The target is an ASCH domain-containing protein from Bifidobacterium.

Target sequence: MTAKMRDEFAFLIRDGKKHYEIRAESLDGAQAIRYVSAIDGRELGMYRIGKASRRGRDDDDALICLAAISPDDFHDLFPRPEEGGPSILWVAEILEPITVEQLMEEKR

Starting nanobody (VHH), numbered sequentially along the chain: QLQLVESGGGLVQAGGSMRLSCAASGSISNYMMGWHRQAPGKQRELVAAIRYGLTLLDDSVKGRFTISRDNTKNTVYLQMNSLKVEDTAVYYCARPNPGGPGGYYWGQGTQVTVSS

Predicted starting complex, target first:
């Protein structure tokens, strides 16, 4: 799966400070995520992810606790349902870095 | 080298309460601290986490468990109430390792056994 991300959030992943991917689009069945810069599409890293699960968007404190981004940034990305945002968010643990070659070899 | 030491586990009757402690050898104030548990033959699962004043609880323990911390003592607590037999597991304290994604410092664990 390929996903756009703000450079600063991808640096939190690289530096071991952000350990969870949170997203409105489904992560069901995804085994890896490839981040590209939201600014210029540059590669920011590819990571194995854990089994995806869903959480209600109304669980603000839990989601922000996992996200490792500011509450303001979190609310900008994921407005509340009454403001037109999603009712469910997908959550997966971000694991070790991985390459396309490693992922393709494991699928054999 | 951060060290985490869990304590407070033991045997407790169903419906009872227990408080776990996790003492850290260094500062925890800027990190997501977590309690994980592993029952025999099952995968380790996140039970509770705390970052600053924000908390996460797994749905299976919401309303029964509370996570807190005391940054002056570098200690994280898990208050477990209304314990059930399915809460039986080894409970591990964890802090993220700044050496990259997927890394954690883990304690040795403390056994919690809930009897019916």
């Amino acid at each position: 799966m390929t996903a756009k991300m703000r450079d600063e959030f991808a640096f939190l992943i690289r530096d071991g400070k952000k350990h969870y991917e949170i997203r409105a689009e489904s992560l069901d069945g995804a085994q890896a995520i490839r981040y590209v810069s939201a600014i210029d599409g540059r590669e920011l890293g590819m990571y194995r992810i854990g089994k995806a699960s869903r959480r209600g968007r109304d669980d603000d404190d839990a989601l922000i606790c996992l996200a490792a981004i500011s509450p303001d940034d979190f609310h900008d990305l994921f407005p509340r349902p009454e403001e037109g945002g999603p009712s469910i968010l997908w959550v997966a643990e971000i694991l070790e870095p991985i390459t396309v070659e490693q992922l393709m070899e494991e699928k054999r | 080298q951060l060290q985490l030491v869990e304590s407070g586990g033991g045997l407790v009757q169903a419906g009872g309460s227990m408080r776990l402690s996790c003492a850290a050898s260094g500062s925890i104030s800027n990190y997501m601290m977590g309690w994980h548990r592993q029952a025999p033959g099952k995968q380790r699962e996140l039970v509770a986490a705390i970052r600053y004043g924000l908390t996460l609880l797994d749905d299976s323990v919401k309303g029964r468990f509370t996570i807190s911390r005391d940054n002056t003592k570098n200690t994280v607590y898990l208050q477990m109430n209304s314990l059930k037999v399915e809460d039986t597991a080894v409970y591990y304290c964890a802090r993220p390792n700044p050496g990259g994604p997927g890394g954690y410092y883990w304690g040795q664990g403390t056994q919690v056994t809930v009897s019916s």

All structures and effects on binding described here are computed predictions, not measurements.

## Design 1: I50L and T55R

If I50L and T55R are introduced into the binder, binding is predicted to weaken relative to the start. Both original CDR2 residues make only light contact, I50 with target C65 and T55 with target D61 and A62. The variant cannot be placed reliably on the target, and neither substitution can be singled out as the cause.

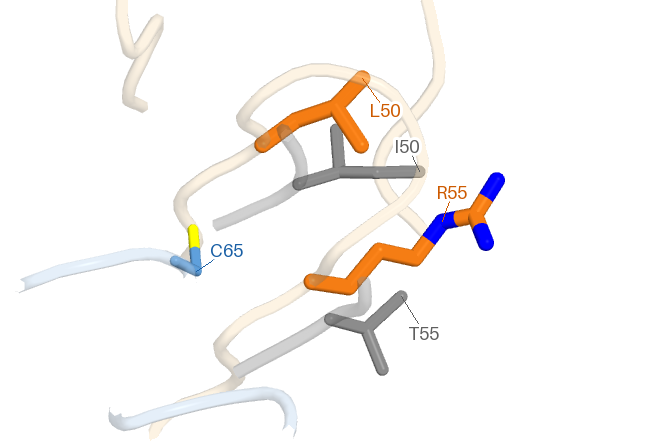
I50L and T55R near target C65, with old side chains in gray, new ones in orange and target residues in blue. Here and below, any dashes link polar atoms that lie close in one sampled model; the description keeps to bonds found in a majority of the models.

## Design 2: Y104S

Against the target, the Y104S variant is predicted to perform worse than the running best, still the starting nanobody. In CDR3, Y104 hydrogen-bonds to target H19 and E93 and packs against both. The variant's binding mode is uncertain, but serine is probably too short to put its hydroxyl in the same place.

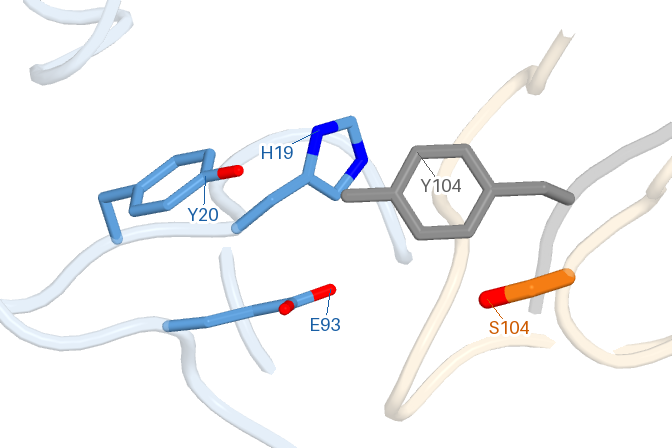
Y104S with target H19, Y20 and E93.

## Design 3: M32V and G103R

Due to M32V and G103R, the modelled interaction is undermined. M32 in CDR1 rests against target Y20, C65 and L66, while G103 in CDR3 grazes target H19. Valine may fall short of that hydrophobic patch, or arginine may crowd the loop; the paired change yields no dependable structure to distinguish these explanations.

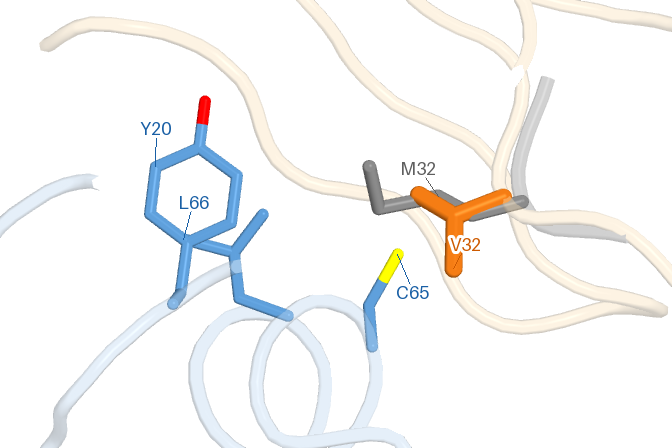
M32V with target Y20, C65 and L66.

## Design 4: Y104M

If the binder carries Y104M, binding is expected to weaken. Methionine retains hydrophobic bulk but lacks the ring and hydroxyl that tyrosine presents to target H19 and E93. No reliable complex emerges, although the serine and methionine results together suggest that this site prefers both features in one side chain.

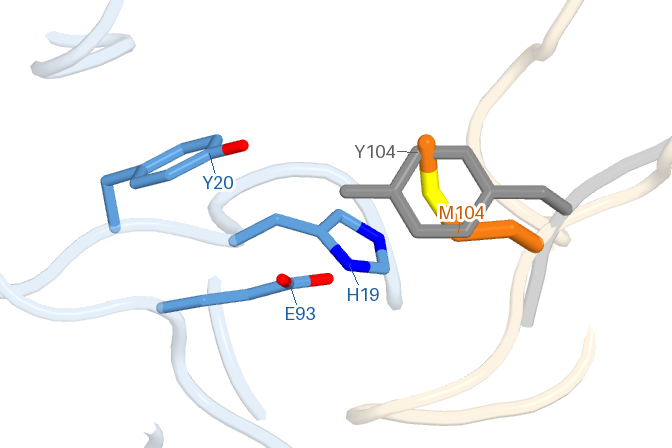
Y104M with target H19, Y20 and E93.

## Design 5: P96H

The P96H variant is predicted to bind less well than the running best. P96 in CDR3 lies against target H19. Histidine is larger and releases proline's constraint on the backbone, either of which could disturb the fit, though the variant's position on the target is unresolved.

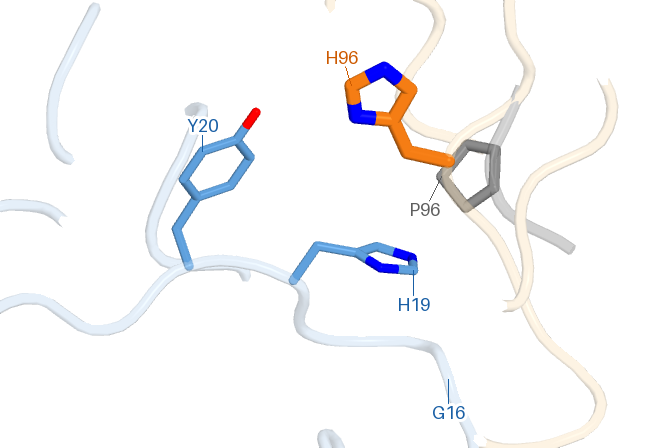
P96H with target G16, H19 and Y20.

## Design 6: L56Y

Due to L56Y, the predicted interaction is greatly reinforced, and this design becomes the running best. L56 in CDR2 packs against target R55, A62 and L66; tyrosine keeps these partners and also reaches target C65. Its broad ring plausibly covers this helical surface more fully.

Elsewhere, binder L46 now meets target Y20, while target R55 gains a hydrogen bond with the backbone of binder L57 and a salt bridge with binder D59. The benefit may therefore include closer seating of the surrounding interface.

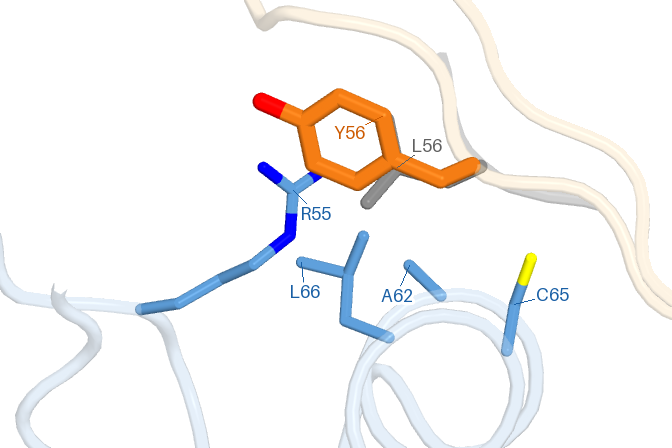
L56Y with target R55, A62, C65 and L66.

## Design 7: A49S

If A49S is added to the running best, binding is predicted to weaken sharply. A49 in CDR2 only brushes target C65, and the serine variant has no trustworthy placement. A hydroxyl may be costly in a confined, nonpolar space, but the contacts do not explain so large a loss.

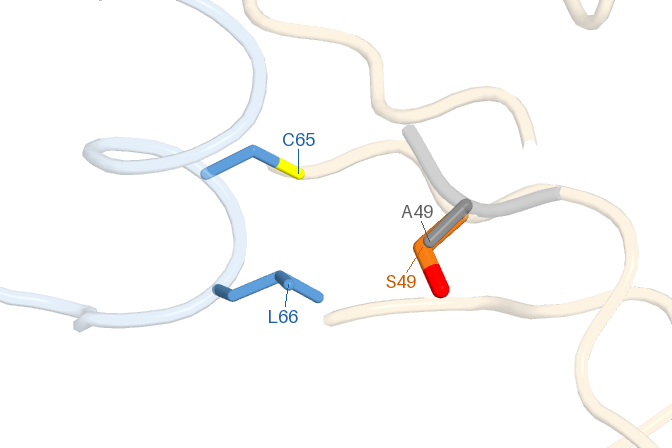
A49S with target C65 and L66.

## Design 8: G100S

Against the target, the G100S variant is predicted to outperform the running best, and the substitution is carried forward. G100 in CDR3 skims target R14 and G16, whereas serine skims only G16. No new contact accounts for the gain, which might instead reflect a less flexible loop.

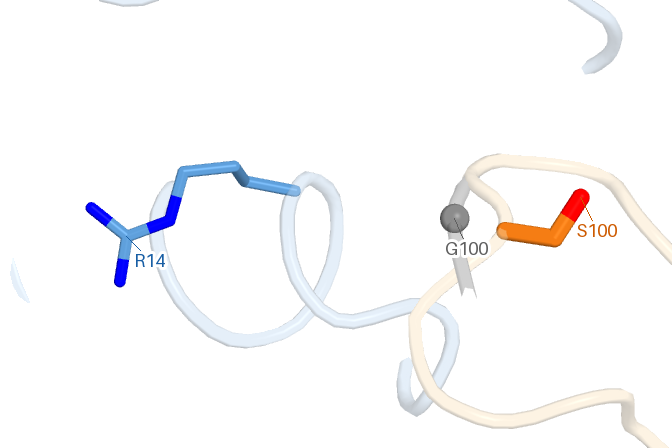
G100S with target R14.

## Design 9: I50Y

With I50Y, the computed interaction is undermined. Tyrosine, like isoleucine, makes only marginal contact with target C65, so the larger side chain adds no evident packing. The contacts leave the decline unexplained, and I50 stays.

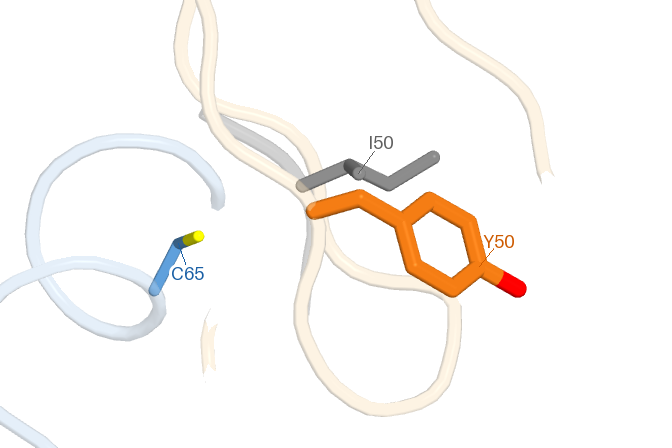
I50Y with target C65.

## Design 10: Y56F and N97L

If Y56F and N97L are introduced together, binding is predicted to improve, and both pass into the running best. F56 retains the packing against target R55, A62, C65 and L66, suggesting that the tyrosine hydroxyl is dispensable. In CDR3, L97 grazes target G16 just as asparagine does. Both substitutions remove polar groups, but neither is tested alone, so the gain belongs to the pair.

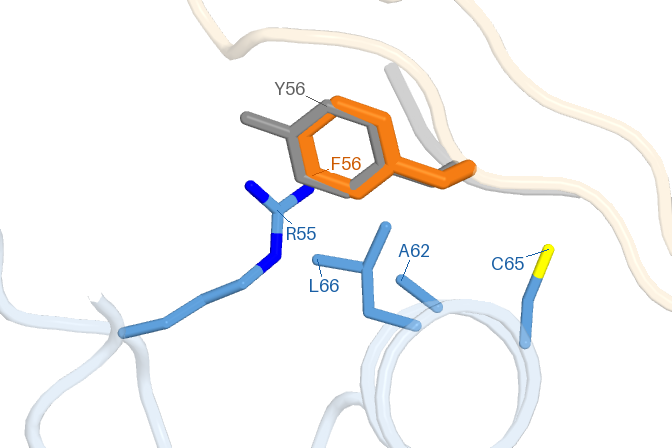
Y56F with target R55, A62, C65 and L66.

## Design 11: M32W

The M32W variant is expected to perform far worse than the running best. Methionine spans target Y20, C65 and L66, whereas tryptophan keeps only Y20. The rigid indole seems unable to follow a surface that suits a slender, flexible chain, so hydrophobicity alone is probably insufficient here.

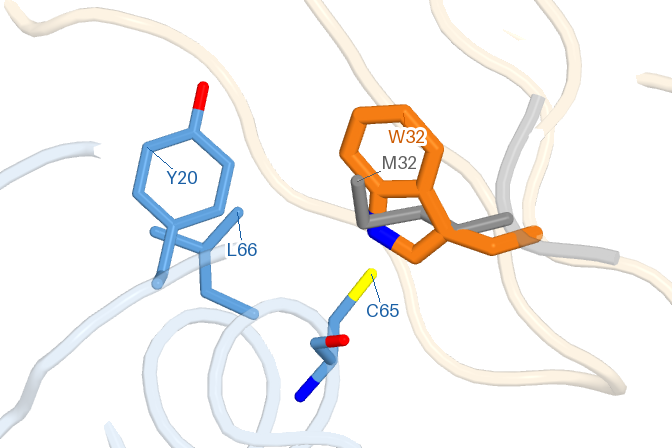
M32W with target Y20, C65 and L66.

## Design 12: P101Q

Due to P101Q, the modelled interaction is severely undermined. P101 in CDR3 nestles against target R14, Y47 and P97, while glutamine merely brushes target E96 and P97. Binder R51 also loses its packing with target C65, and binder Y104 shifts its packing from target H19 to E93.

New hydrogen bonds link binder R51 to the backbone of target K17, and the backbones of binder S100 and target R14. These apparently fail to compensate for losing the fit of the compact proline ring.

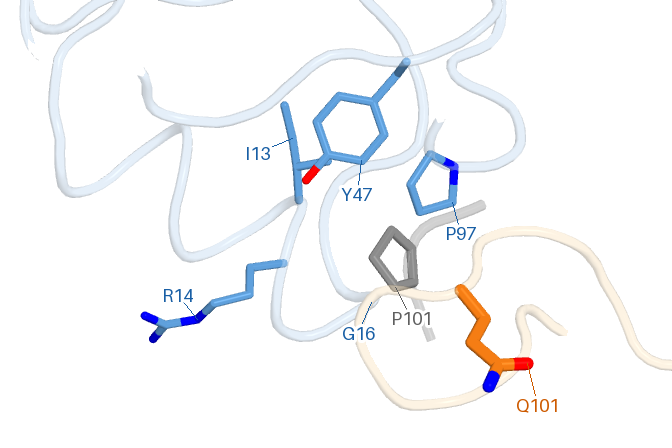
P101Q with target I13, R14, G16, Y47 and P97.

## Design 13: R51V

If R51V is introduced, binding is predicted to weaken. R51 in CDR2 hydrogen-bonds to the backbone of target C65 and packs against target C65 and A68. Valine preserves only the C65 packing, so the loss likely reflects its shorter reach and lack of a side-chain hydrogen-bond donor.

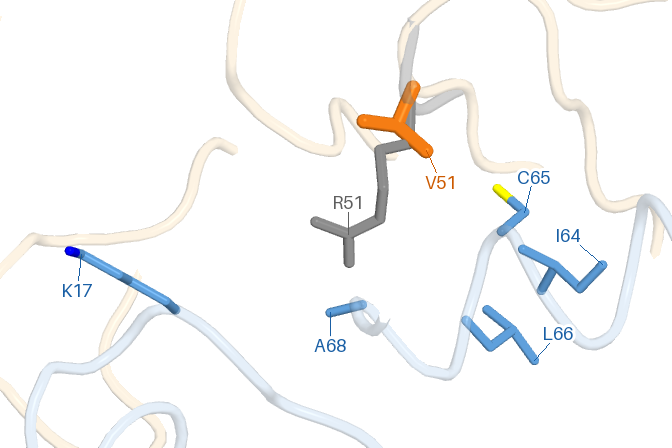
R51V with target K17, I64, C65, L66 and A68.

## Design 14: L54G and G103R

The variant combining L54G and G103R is predicted to fall far below the running best. L54 in CDR2 covers target D61, I64 and C65, but glycine scarcely reaches C65. R103 finds no stable partner in place of glycine's light contact with target H19.

Binder M32 also trades target C65 and L66 for H19, and binder P101 loses target P97. Removing the leucine plausibly costs helix packing, although either substitution could drive the decline.

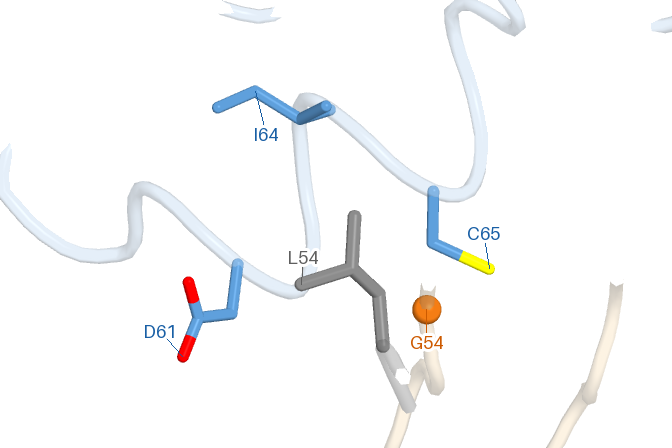
L54G with target D61, I64 and C65.

## Design 15: G103L

Owing to G103L, the predicted interaction is much weaker. Leucine makes no consistent target contact. Binder M32 gains target H19, but both M32 and binder R51 stop packing against target C65, and binder P101 loses target P97. This isolated substitution suggests that bulk at position 103 disrupts the wider interface, consistent with both designs containing G103R.

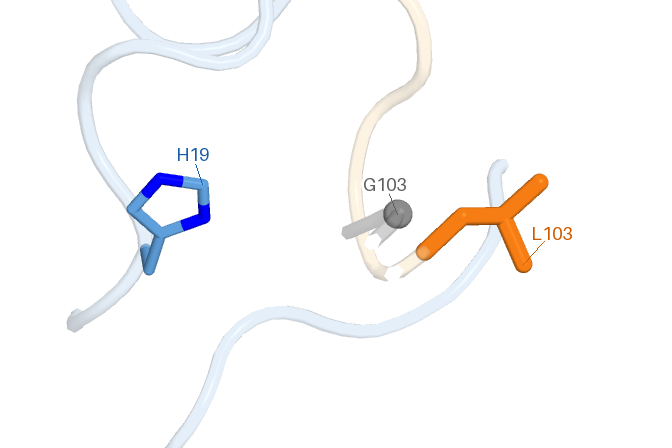
G103L with target H19.

## Design 16: R51V and Y104S

If R51V and Y104S are combined, binding is expected to weaken greatly. V51 again loses target A68 and the hydrogen bond to the target C65 backbone. S104 gives up the hydrogen bonds to target H19 and E93, only grazing H19, and binder M32 no longer packs against target C65. Each substitution is unfavorable alone in an earlier design, so both probably contribute.

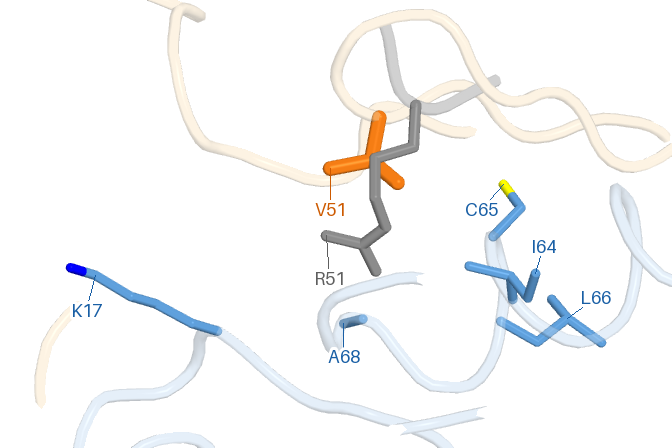
R51V with target K17, I64, C65, L66 and A68.

## Design 17: F56L and L97T

Against the target, the variant with F56L and L97T is predicted to perform far worse than the running best. L56 keeps target R55, A62 and L66 but loses C65, while T97 lightly touches target D15 and G16. Binder L46 parts from target Y20, and the salt bridge between binder D59 and target R55 disappears.

These losses largely reverse the gains seen with L56Y, consistent with a need for the aromatic ring, though a contribution from L97T cannot be excluded.

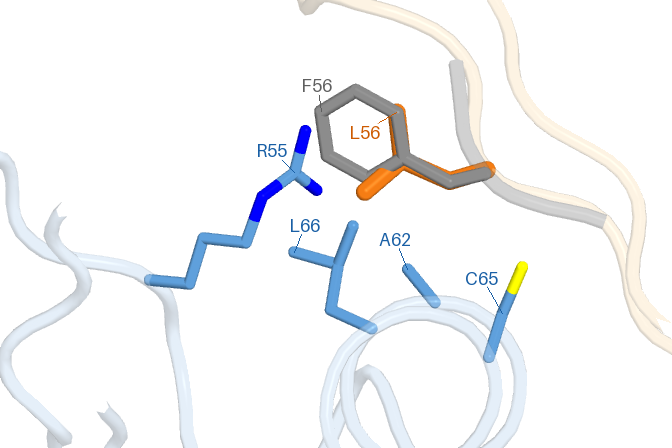
F56L with target R55, A62, C65 and L66.

## Design 18: P96A

Due to P96A, the computed interaction is undermined. Packing against target H19 gives way to faint contact with target G16 and H19, and binder M32 loses its packing with target Y20, C65 and L66. Since both smaller alanine and larger histidine are unfavorable, proline's shape and rigidity may help position the binder.

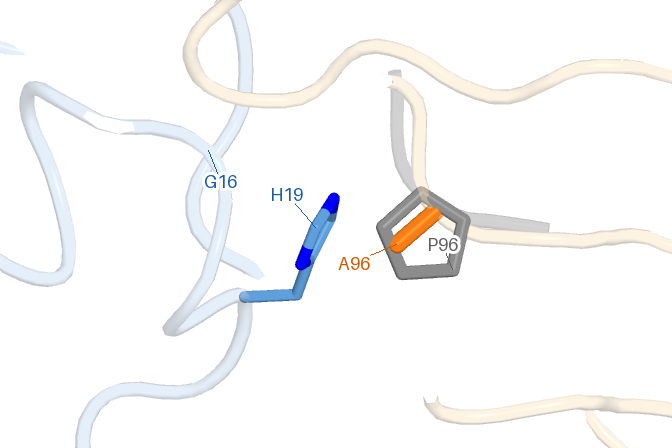
P96A with target G16 and H19.

## The final design and the target's preferences

Design 10 is the best overall and is predicted to bind far better than the start, with a confidently modelled interface. It differs from the starting nanobody by L56F, N97L and G100S.

Final sequence: QLQLVESGGGLVQAGGSMRLSCAASGSISNYMMGWHRQAPGKQRELVAAIRYGLTFLDDSVKGRFTISRDNTKNTVYLQMNSLKVEDTAVYYCARPLPGSPGGYYWGQGTQVTVSS

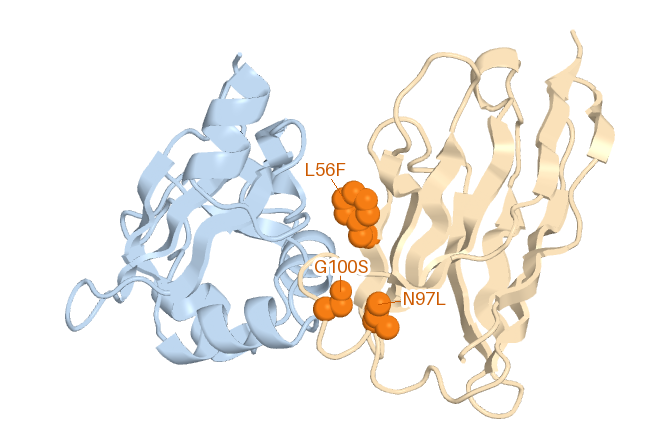
The whole final complex, with the target in pale blue, the binder in pale orange and side chains that differ from the start as orange spheres.

The predictions favor close coverage of the target helix around C65 and L66. On the binder, this means an aromatic ring at position 56, a flexible methionine at 32, an arginine at 51 that reaches the target backbone, and probably a leucine at 54. The aromatic ring is accompanied by packing of binder L46 against target Y20 and by polar links from binder L57 and D59 to target R55.

In CDR3, they favor Y104 for its hydrogen bonds to target H19 and E93, P96 against target H19, and P101 against target R14, Y47 and P97. Serine is preferred to glycine at binder position 100, while L97 is supported only in combination with F56.

The predictions disfavor bulk at binder position 103, tryptophan at 32, serine at 49 and tyrosine at 50, as well as the tested replacements of P96, P101, R51 and Y104. Binder A49 and G103 suggest that even a residue with little target contact may need to stay small.